Side-chain changes in a minibinder designed against NusB

The target was the transcription antitermination factor NusB from the Microgenomates group of bacteria. Its binding site was a mostly helical surface, with a hydrophobic patch bordered by polar side chains and acidic loops.

Target sequence: MKSKNDPRHQQRIKSIQALFAWGITGNLDDDTISPVIGEISKIDDLIKTAAPKWPIEQINKVELAILRYAIWELKNQPQTPPKVIIDEAIEISKEFCDTNSSAFVNAVLGNIYKKQNG

The binder had 63 residues, arranged as two helices joined by a loop.

Starting binder sequence: MTKAEKIAEAAALFERVFDEQMAAPDPLRAGYSPEEFARDEAGFRRFLGRALQQRIERERAKP

A model of the two together, with the target as the first chain:
């Protein structure tokens, strides 16, 4: 299990925070999230399919940013094992949210990963 | 807009989102105790504070 001091963990948090800020302000200030934003409609469609009872606007803004980034990684980072991506998203949700948030994140990402492999 | 004005606008938007999220019904948090709500608020405040600081640093780095 990777620690909070892992540079990759901290870079994910920075990317998620940039994505959160973009979702609020509409301003792209961090080139590292440009690829995520370029796929945001497809990513949000996957979220809607995996959690159909939850309109995007009702999802906690932090959880939404975590989900968006993790889904982009699952789709676009084949060198990173899916379990690592999902575990990192769960750890970040625990750090800034709570147990219900981490269970929600786990369920959504697990559903999306299963469909990609199904 | 000046850098100072852009930073103030971002801070105001972040505060509005914080207030809206803390006040809005959230099905995942149905039945939370006051202590659980306080923990959720503290976590979101930490995340928002870091996100705002990151946004400020980027504005200051622009020419």

All structures and outcomes here were computed rather than measured, so each effect on binding is a prediction. Every candidate was made from the running best, initially the starting design, and compared with it.

The first candidate carried Phe47Ile in the binder's second helix. Phe47 lay against Ile16, Gln17, Phe20, Val62 and Phe96 of the target. The mutation was predicted to reduce affinity greatly. The candidate could not be placed on the target with confidence, so its contacts were unknown. Isoleucine is hydrophobic too, but its short, branched side chain probably could not fill the space occupied by a flat ring.

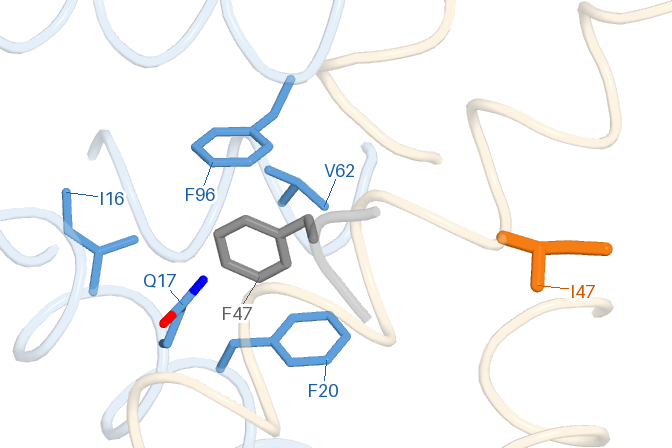
Phe47Ile laid onto the earlier pose, with the old side chain in gray, the new one in orange, and target Ile16, Gln17, Phe20, Val62 and Phe96 in blue. These views use one predicted model apiece and draw its polar contacts as dashes; the text goes by what most predictions agree on, which may be fewer bonds.

Glu35Arg reversed a charge in the second helix, at a residue with no steady target contact. With this mutation, the predicted affinity fell. No reliable bound arrangement emerged, and the contacts did not explain the loss.

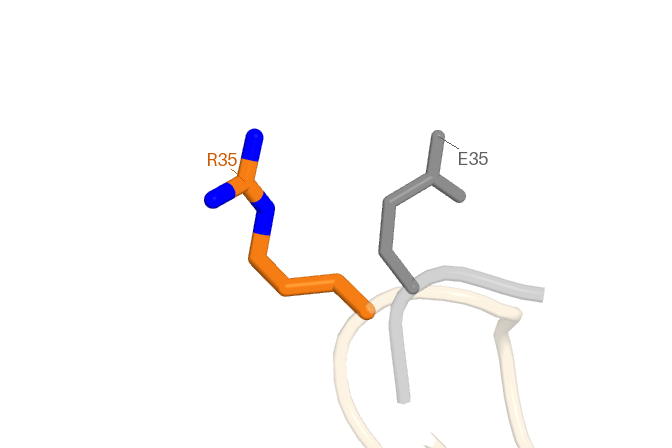
Glu35Arg, with no target residue near enough to be drawn.

Gly43Glu and Gln54Leu came together in the second helix. Gly43 only grazed target Phe96, while Gln54 rested on target Lys14 and hydrogen-bonded to its backbone. Carrying both, the binder was predicted to bind far worse than the running best. Its position on the target was uncertain. Crowding at position 43 or the loss of the amide at position 54 could have been responsible, but the pair did not separate these effects.

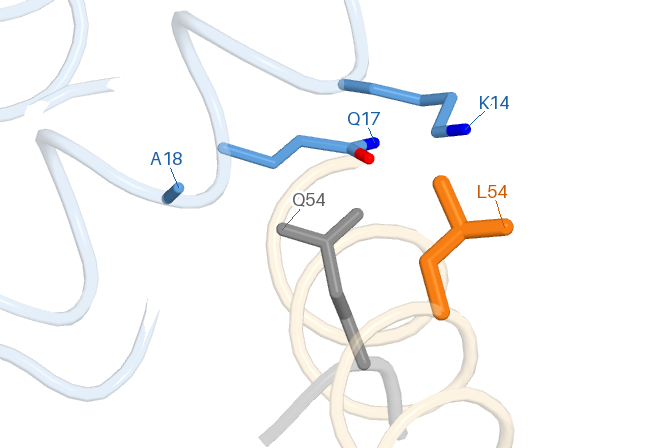
Gln54Leu with target Lys14, Gln17 and Ala18.

Arg29Leu altered the binder's loop, where Arg29 formed salt bridges with target Glu63 and Asp98 and a hydrogen bond to target Ser101. For predicted binding, the mutation was harmful. No dependable complex was obtained. Leucine offers neither a charge nor a side-chain hydrogen bond, which probably made it a poor match for this acidic, polar region.

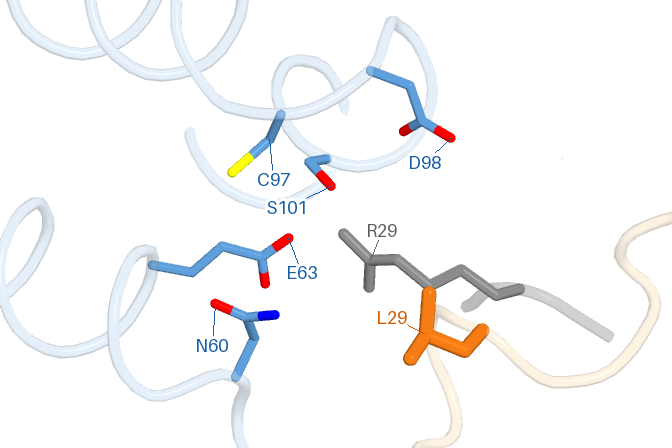
Arg29Leu with target Asn60, Glu63, Cys97, Asp98 and Ser101.

Gly43Ile put a branched hydrophobic side chain where glycine had brushed target Phe96. It left the design a weaker binder in the prediction, with no well-defined placement. The binder's helix may have passed too close to the target here to admit a bulky group.

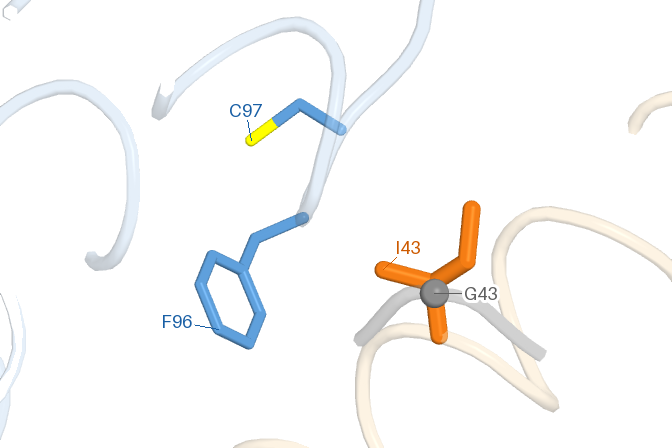
Gly43Ile with target Phe96 and Cys97.

Gly43Leu replaced the same glycine beside target Phe96 with a side chain that branches farther from the backbone. For binding to the target, it was computed to be detrimental, and the placement was again unresolved. Leucine generally suits a helix better than glycine does, so lack of room seemed a likelier cause than a less stable helix.

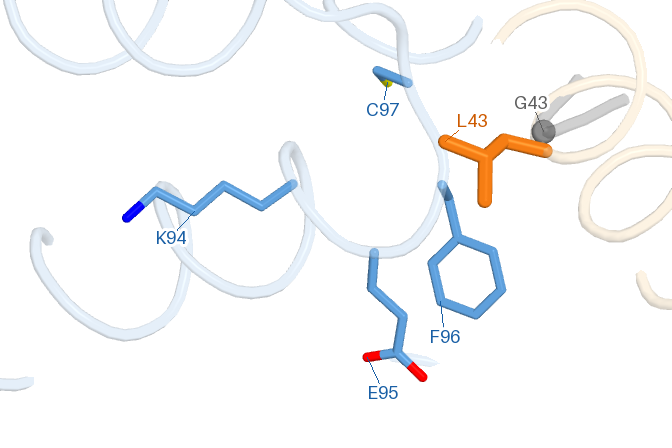
Gly43Leu with target Lys94, Glu95, Phe96 and Cys97.

Asp40Asn and Phe47Ser were combined in the second helix. Asp40 sat near the like charge of target Asp98, and Phe47 occupied the hydrophobic patch. The pair was predicted to reduce affinity, and no trustworthy contacts could be assigned. Any relief of repulsion at position 40 was plausibly outweighed by exchanging a large ring for a small polar group.

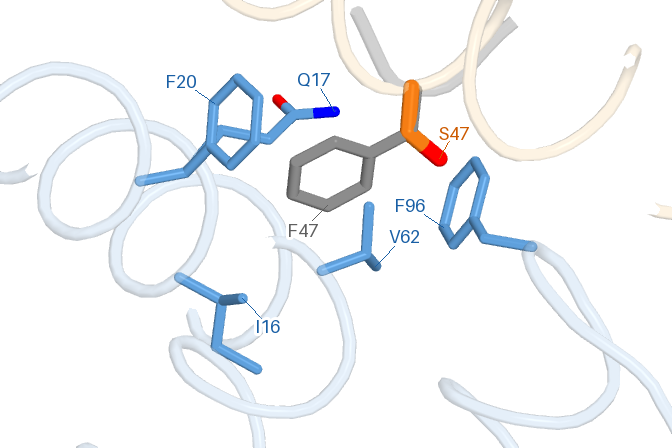
Phe47Ser laid onto the earlier pose, with target Ile16, Gln17, Phe20, Val62 and Phe96.

Phe47His changed the same ring and was paired with Arg58His. Near the end of the second helix, Arg58 lay along target Asp29 and Asp30, hydrogen-bonding to the backbone of the former and forming a salt bridge with the latter. With these mutations, the modelled affinity fell sharply, and no convincing binding mode was found. Histidine is more polar than phenylalanine and, unlike arginine, mostly uncharged at neutral pH, so either site may have suffered.

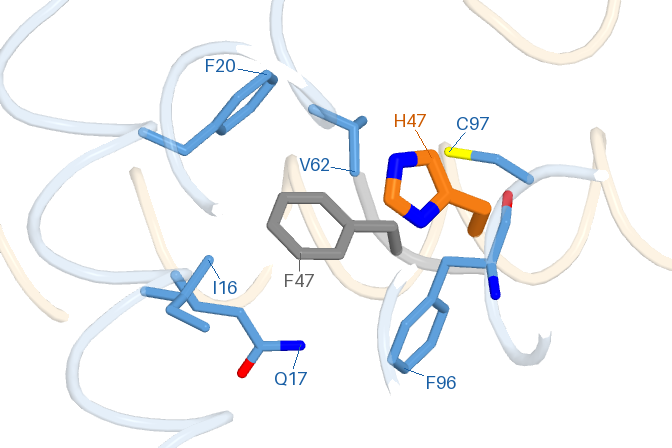
Phe47His laid onto the earlier pose, with target Ile16, Gln17, Phe20, Val62, Phe96 and Cys97.

Phe47Tyr added a hydroxyl to the ring that lay among target Phe20, Val62 and Phe96. Carrying it, the binder was expected to bind far worse than the running best. Its bound geometry was uncertain. An aromatic ring alone was apparently insufficient, perhaps because the patch offered neither room nor a partner for a buried hydroxyl.

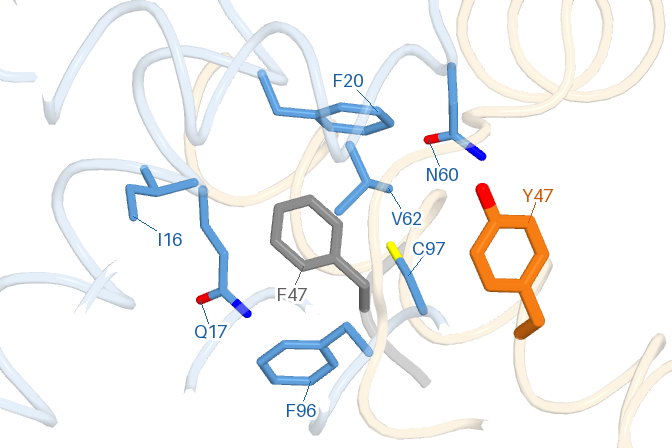
Phe47Tyr laid onto the earlier pose, with target Ile16, Gln17, Phe20, Asn60, Val62, Phe96 and Cys97.

Leu13Val in the first helix accompanied Leu28Ile in the loop. Leu13 touched target Thr25, while Leu28 lay against target Trp54 and Phe104 and used its backbone to hydrogen-bond to target Asn100. The pair left the design about as good a binder in the prediction. Val13 touched target Ile24 and Thr25. Ile28 kept both aromatic partners and reached target Ser101, but lacked the bond to Asn100. Both sites seemed to tolerate a similar aliphatic residue, and the starting design remained the running best.

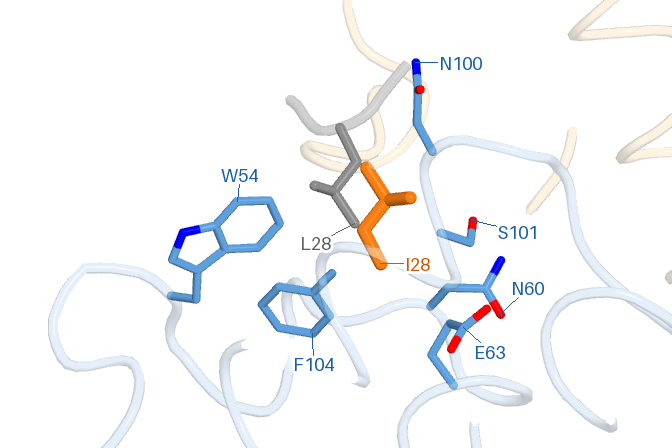
Leu28Ile with target Trp54, Asn60, Glu63, Asn100, Ser101 and Phe104.

Phe44Gln replaced a second-helix ring that rested on target Phe20 and Val62. For predicted binding, the mutation was highly beneficial. Gln44 still touched Val62, met target Cys97 and hydrogen-bonded to target Asn60, while its backbone bonded to that of target Phe96. Nearby, binder Arg39 took over from Arg29 in a salt bridge with target Asp98. The slimmer, polar side chain probably let the helix settle more closely against this edge of the patch. This candidate became the running best.

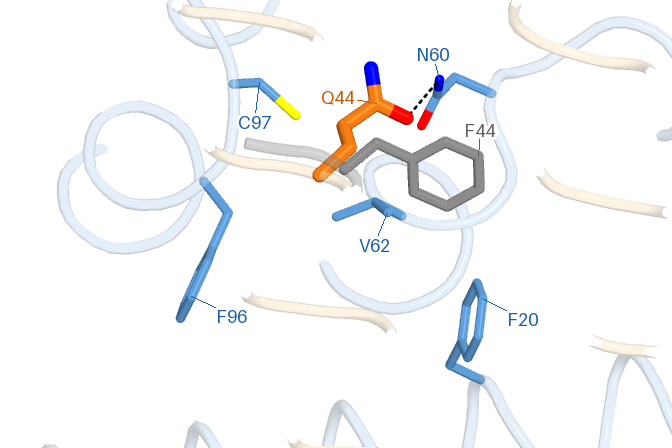
Phe44Gln with target Phe20, Asn60, Val62, Phe96 and Cys97.

Gln44Trp exchanged that glutamine, with its contacts to target Asn60, Val62, Phe96 and Cys97, for an indole. It was predicted to reduce affinity greatly. Trp44 touched target Phe20 and Val62 and still hydrogen-bonded to Asn60, but the Cys97 contact and the backbone bond to Phe96 were gone. A bond to Asn60 was therefore unlikely to be the whole advantage of glutamine. Both aromatic residues at this position may have held the two backbones apart, and Gln44 was kept.

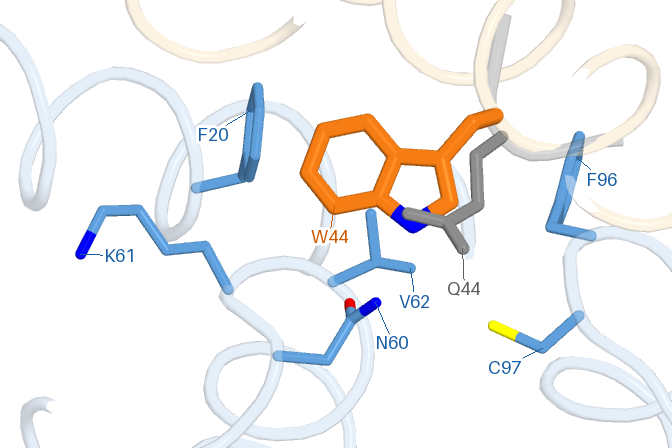
Gln44Trp with target Phe20, Asn60, Lys61, Val62, Phe96 and Cys97.

Glu36Gln and Arg50Gln replaced two charged residues of the second helix with amides. Glu36 lay close to target Asp98, and Arg50 leaned on target Phe96. With the pair, the predicted affinity rose. Gln36 touched and hydrogen-bonded to Asp98. Gln50 kept the Phe96 contact and hydrogen-bonded to target Gln17, as binder Gln54 now did too. Reduced repulsion and the new hydrogen bonds could each have helped, so neither mutation could be credited alone. Both were carried forward.

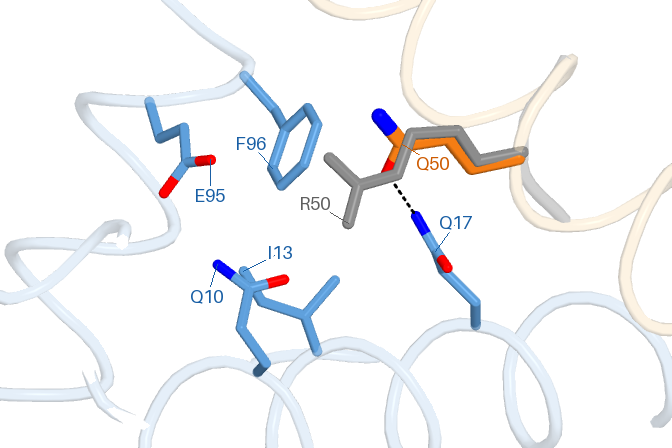
Arg50Gln with target Gln10, Ile13, Gln17, Glu95 and Phe96.

Ala10Ser added a hydroxyl to a first-helix residue that had no persistent target contact. Carrying it, the binder was predicted to bind much like the running best. Ser10 found no steady partner either, although binder Arg55 gained a hydrogen bond to target Thr25. The position was probably too peripheral for so small a change to matter, and alanine was retained.

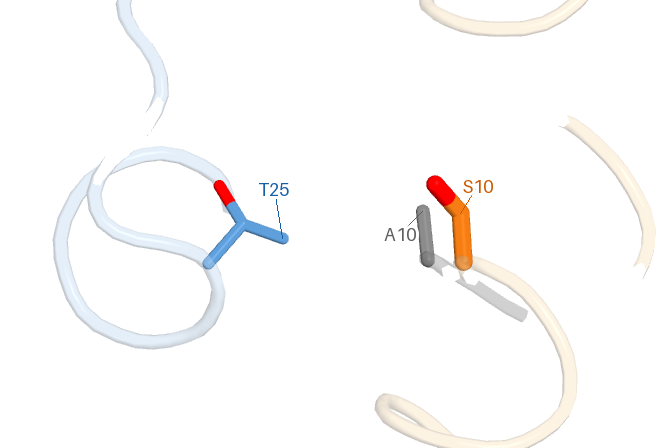
Ala10Ser with target Thr25.

Leu48Tyr changed a second-helix residue that touched target Phe20. For binding to the target, it was computed to be beneficial. Tyr48 kept that contact and also reached target Val62, which suggested that the larger ring covered more of the hydrophobic patch. The mutation joined the running best.

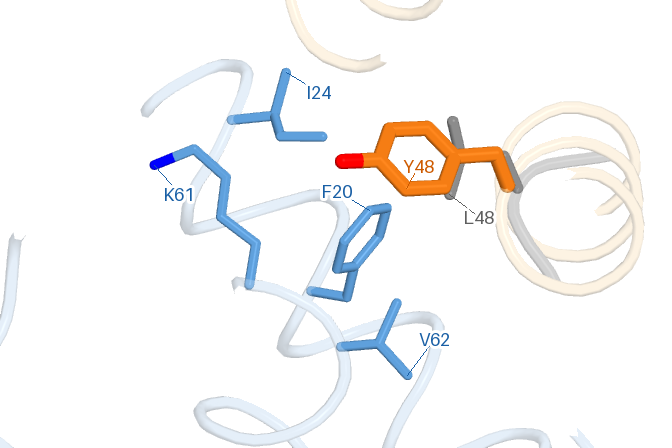
Leu48Tyr with target Phe20, Ile24, Lys61 and Val62.

Gln21Glu in the first helix came with Arg29Pro in the loop. Both original residues touched target Asn60. Gln21 also hydrogen-bonded to the backbone of target Lys61, while Arg29 held its salt bridge to target Glu63 and its bond to Ser101. The mutations left the design a much weaker binder in the prediction. Glu21 gained a salt bridge with Lys61, but Pro29 made no lasting contact, and neighboring binder Leu28 lost its hold on target Trp54 and Asn100. Disruption of the loop probably outweighed the new charge pair, although neither mutation was tested alone. Neither was kept.

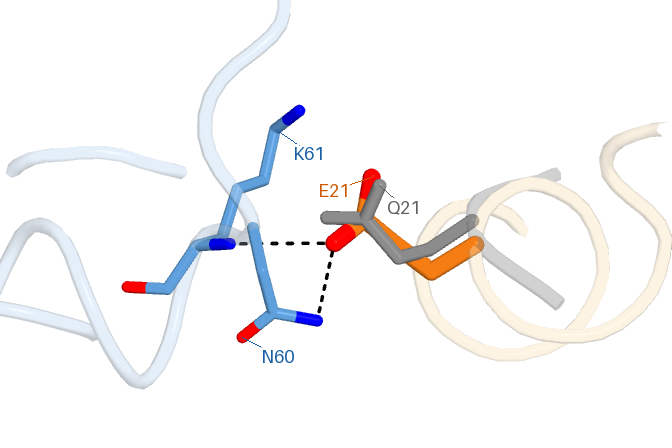
Gln21Glu with target Asn60 and Lys61.

Asp40Phe replaced a second-helix aspartate that by now lay against target Asp98 and hydrogen-bonded to its backbone. For predicted binding, the mutation was roughly neutral. Phe40 rested on target Cys97 and Asp98, while binder Arg29 and Tyr32 regained polar contacts with Asp98 and gave up others. The gains and losses seemed to cancel, and Asp40 stayed.

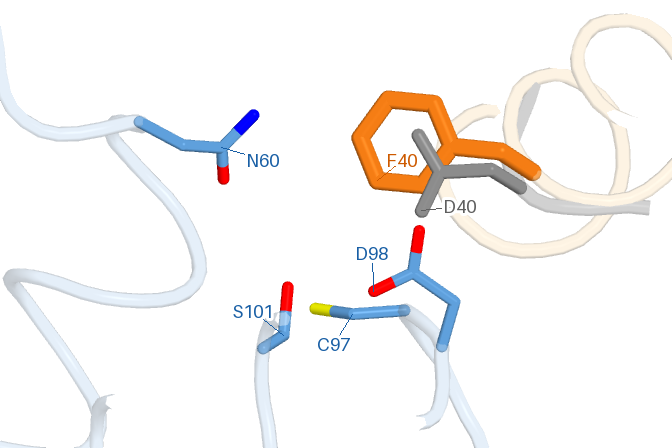
Asp40Phe with target Asn60, Cys97, Asp98 and Ser101.

Phe47Ala put a methyl group in place of the side chain that still contacted target Ile16, Gln17, Phe20, Val62 and Phe96. It was predicted to lower affinity greatly. Ala47 touched Val62 and Phe96 but no longer reached Ile16, Gln17 or Phe20, probably leaving part of the patch unfilled. Phenylalanine was retained.

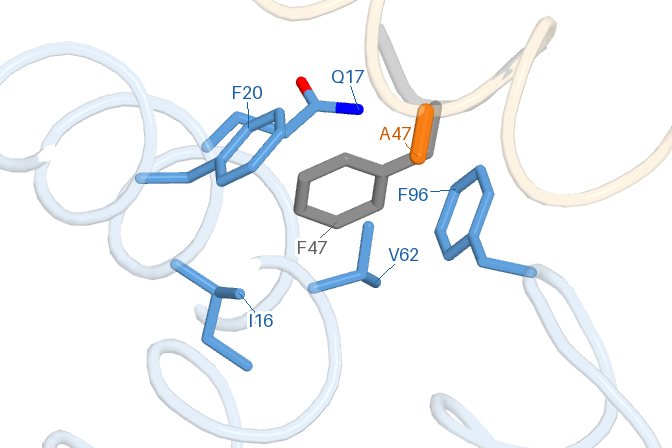
Phe47Ala with target Ile16, Gln17, Phe20, Val62 and Phe96.

The best design overall carried Glu36Gln, Phe44Gln, Leu48Tyr and Arg50Gln. It was predicted to bind far better than the starting design, and its interface was modelled with confidence.

Final binder sequence: MTKAEKIAEAAALFERVFDEQMAAPDPLRAGYSPEQFARDEAGQRRFYGQALQQRIERERAKP

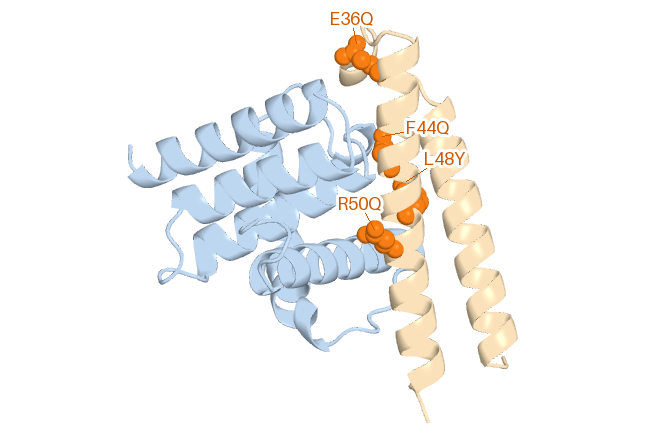
The whole final complex, with the target in pale blue, the binder in pale orange and the side chains that differ from the start as orange spheres.

Against this target, the predictions favored a closely fitted hydrophobic center with polar side chains around it. Binder position 47 called for phenylalanine, set among target Ile16, Phe20, Val62 and Phe96, and tyrosine at position 48 extended the coverage. Position 44 did best with glutamine, which accompanied backbone contact with target Phe96. Glutamines at positions 36 and 50 were favored as a pair, facing target Asp98 and Gln17.

At the edges, the predictions favored arginine at binder position 29 opposite target Glu63, glycine at 43, and glutamate over arginine at 35. Binder Gln54 and Arg58 held target Lys14 and the acidic Asp29 and Asp30, respectively, although neither was tested alone. Binder positions 10, 13, 28 and 40 showed some latitude. The changes to avoid, by these predictions, were smaller or more polar replacements for Phe47, aromatic bulk at 44, large side chains at 43, and loss of the loop's arginine.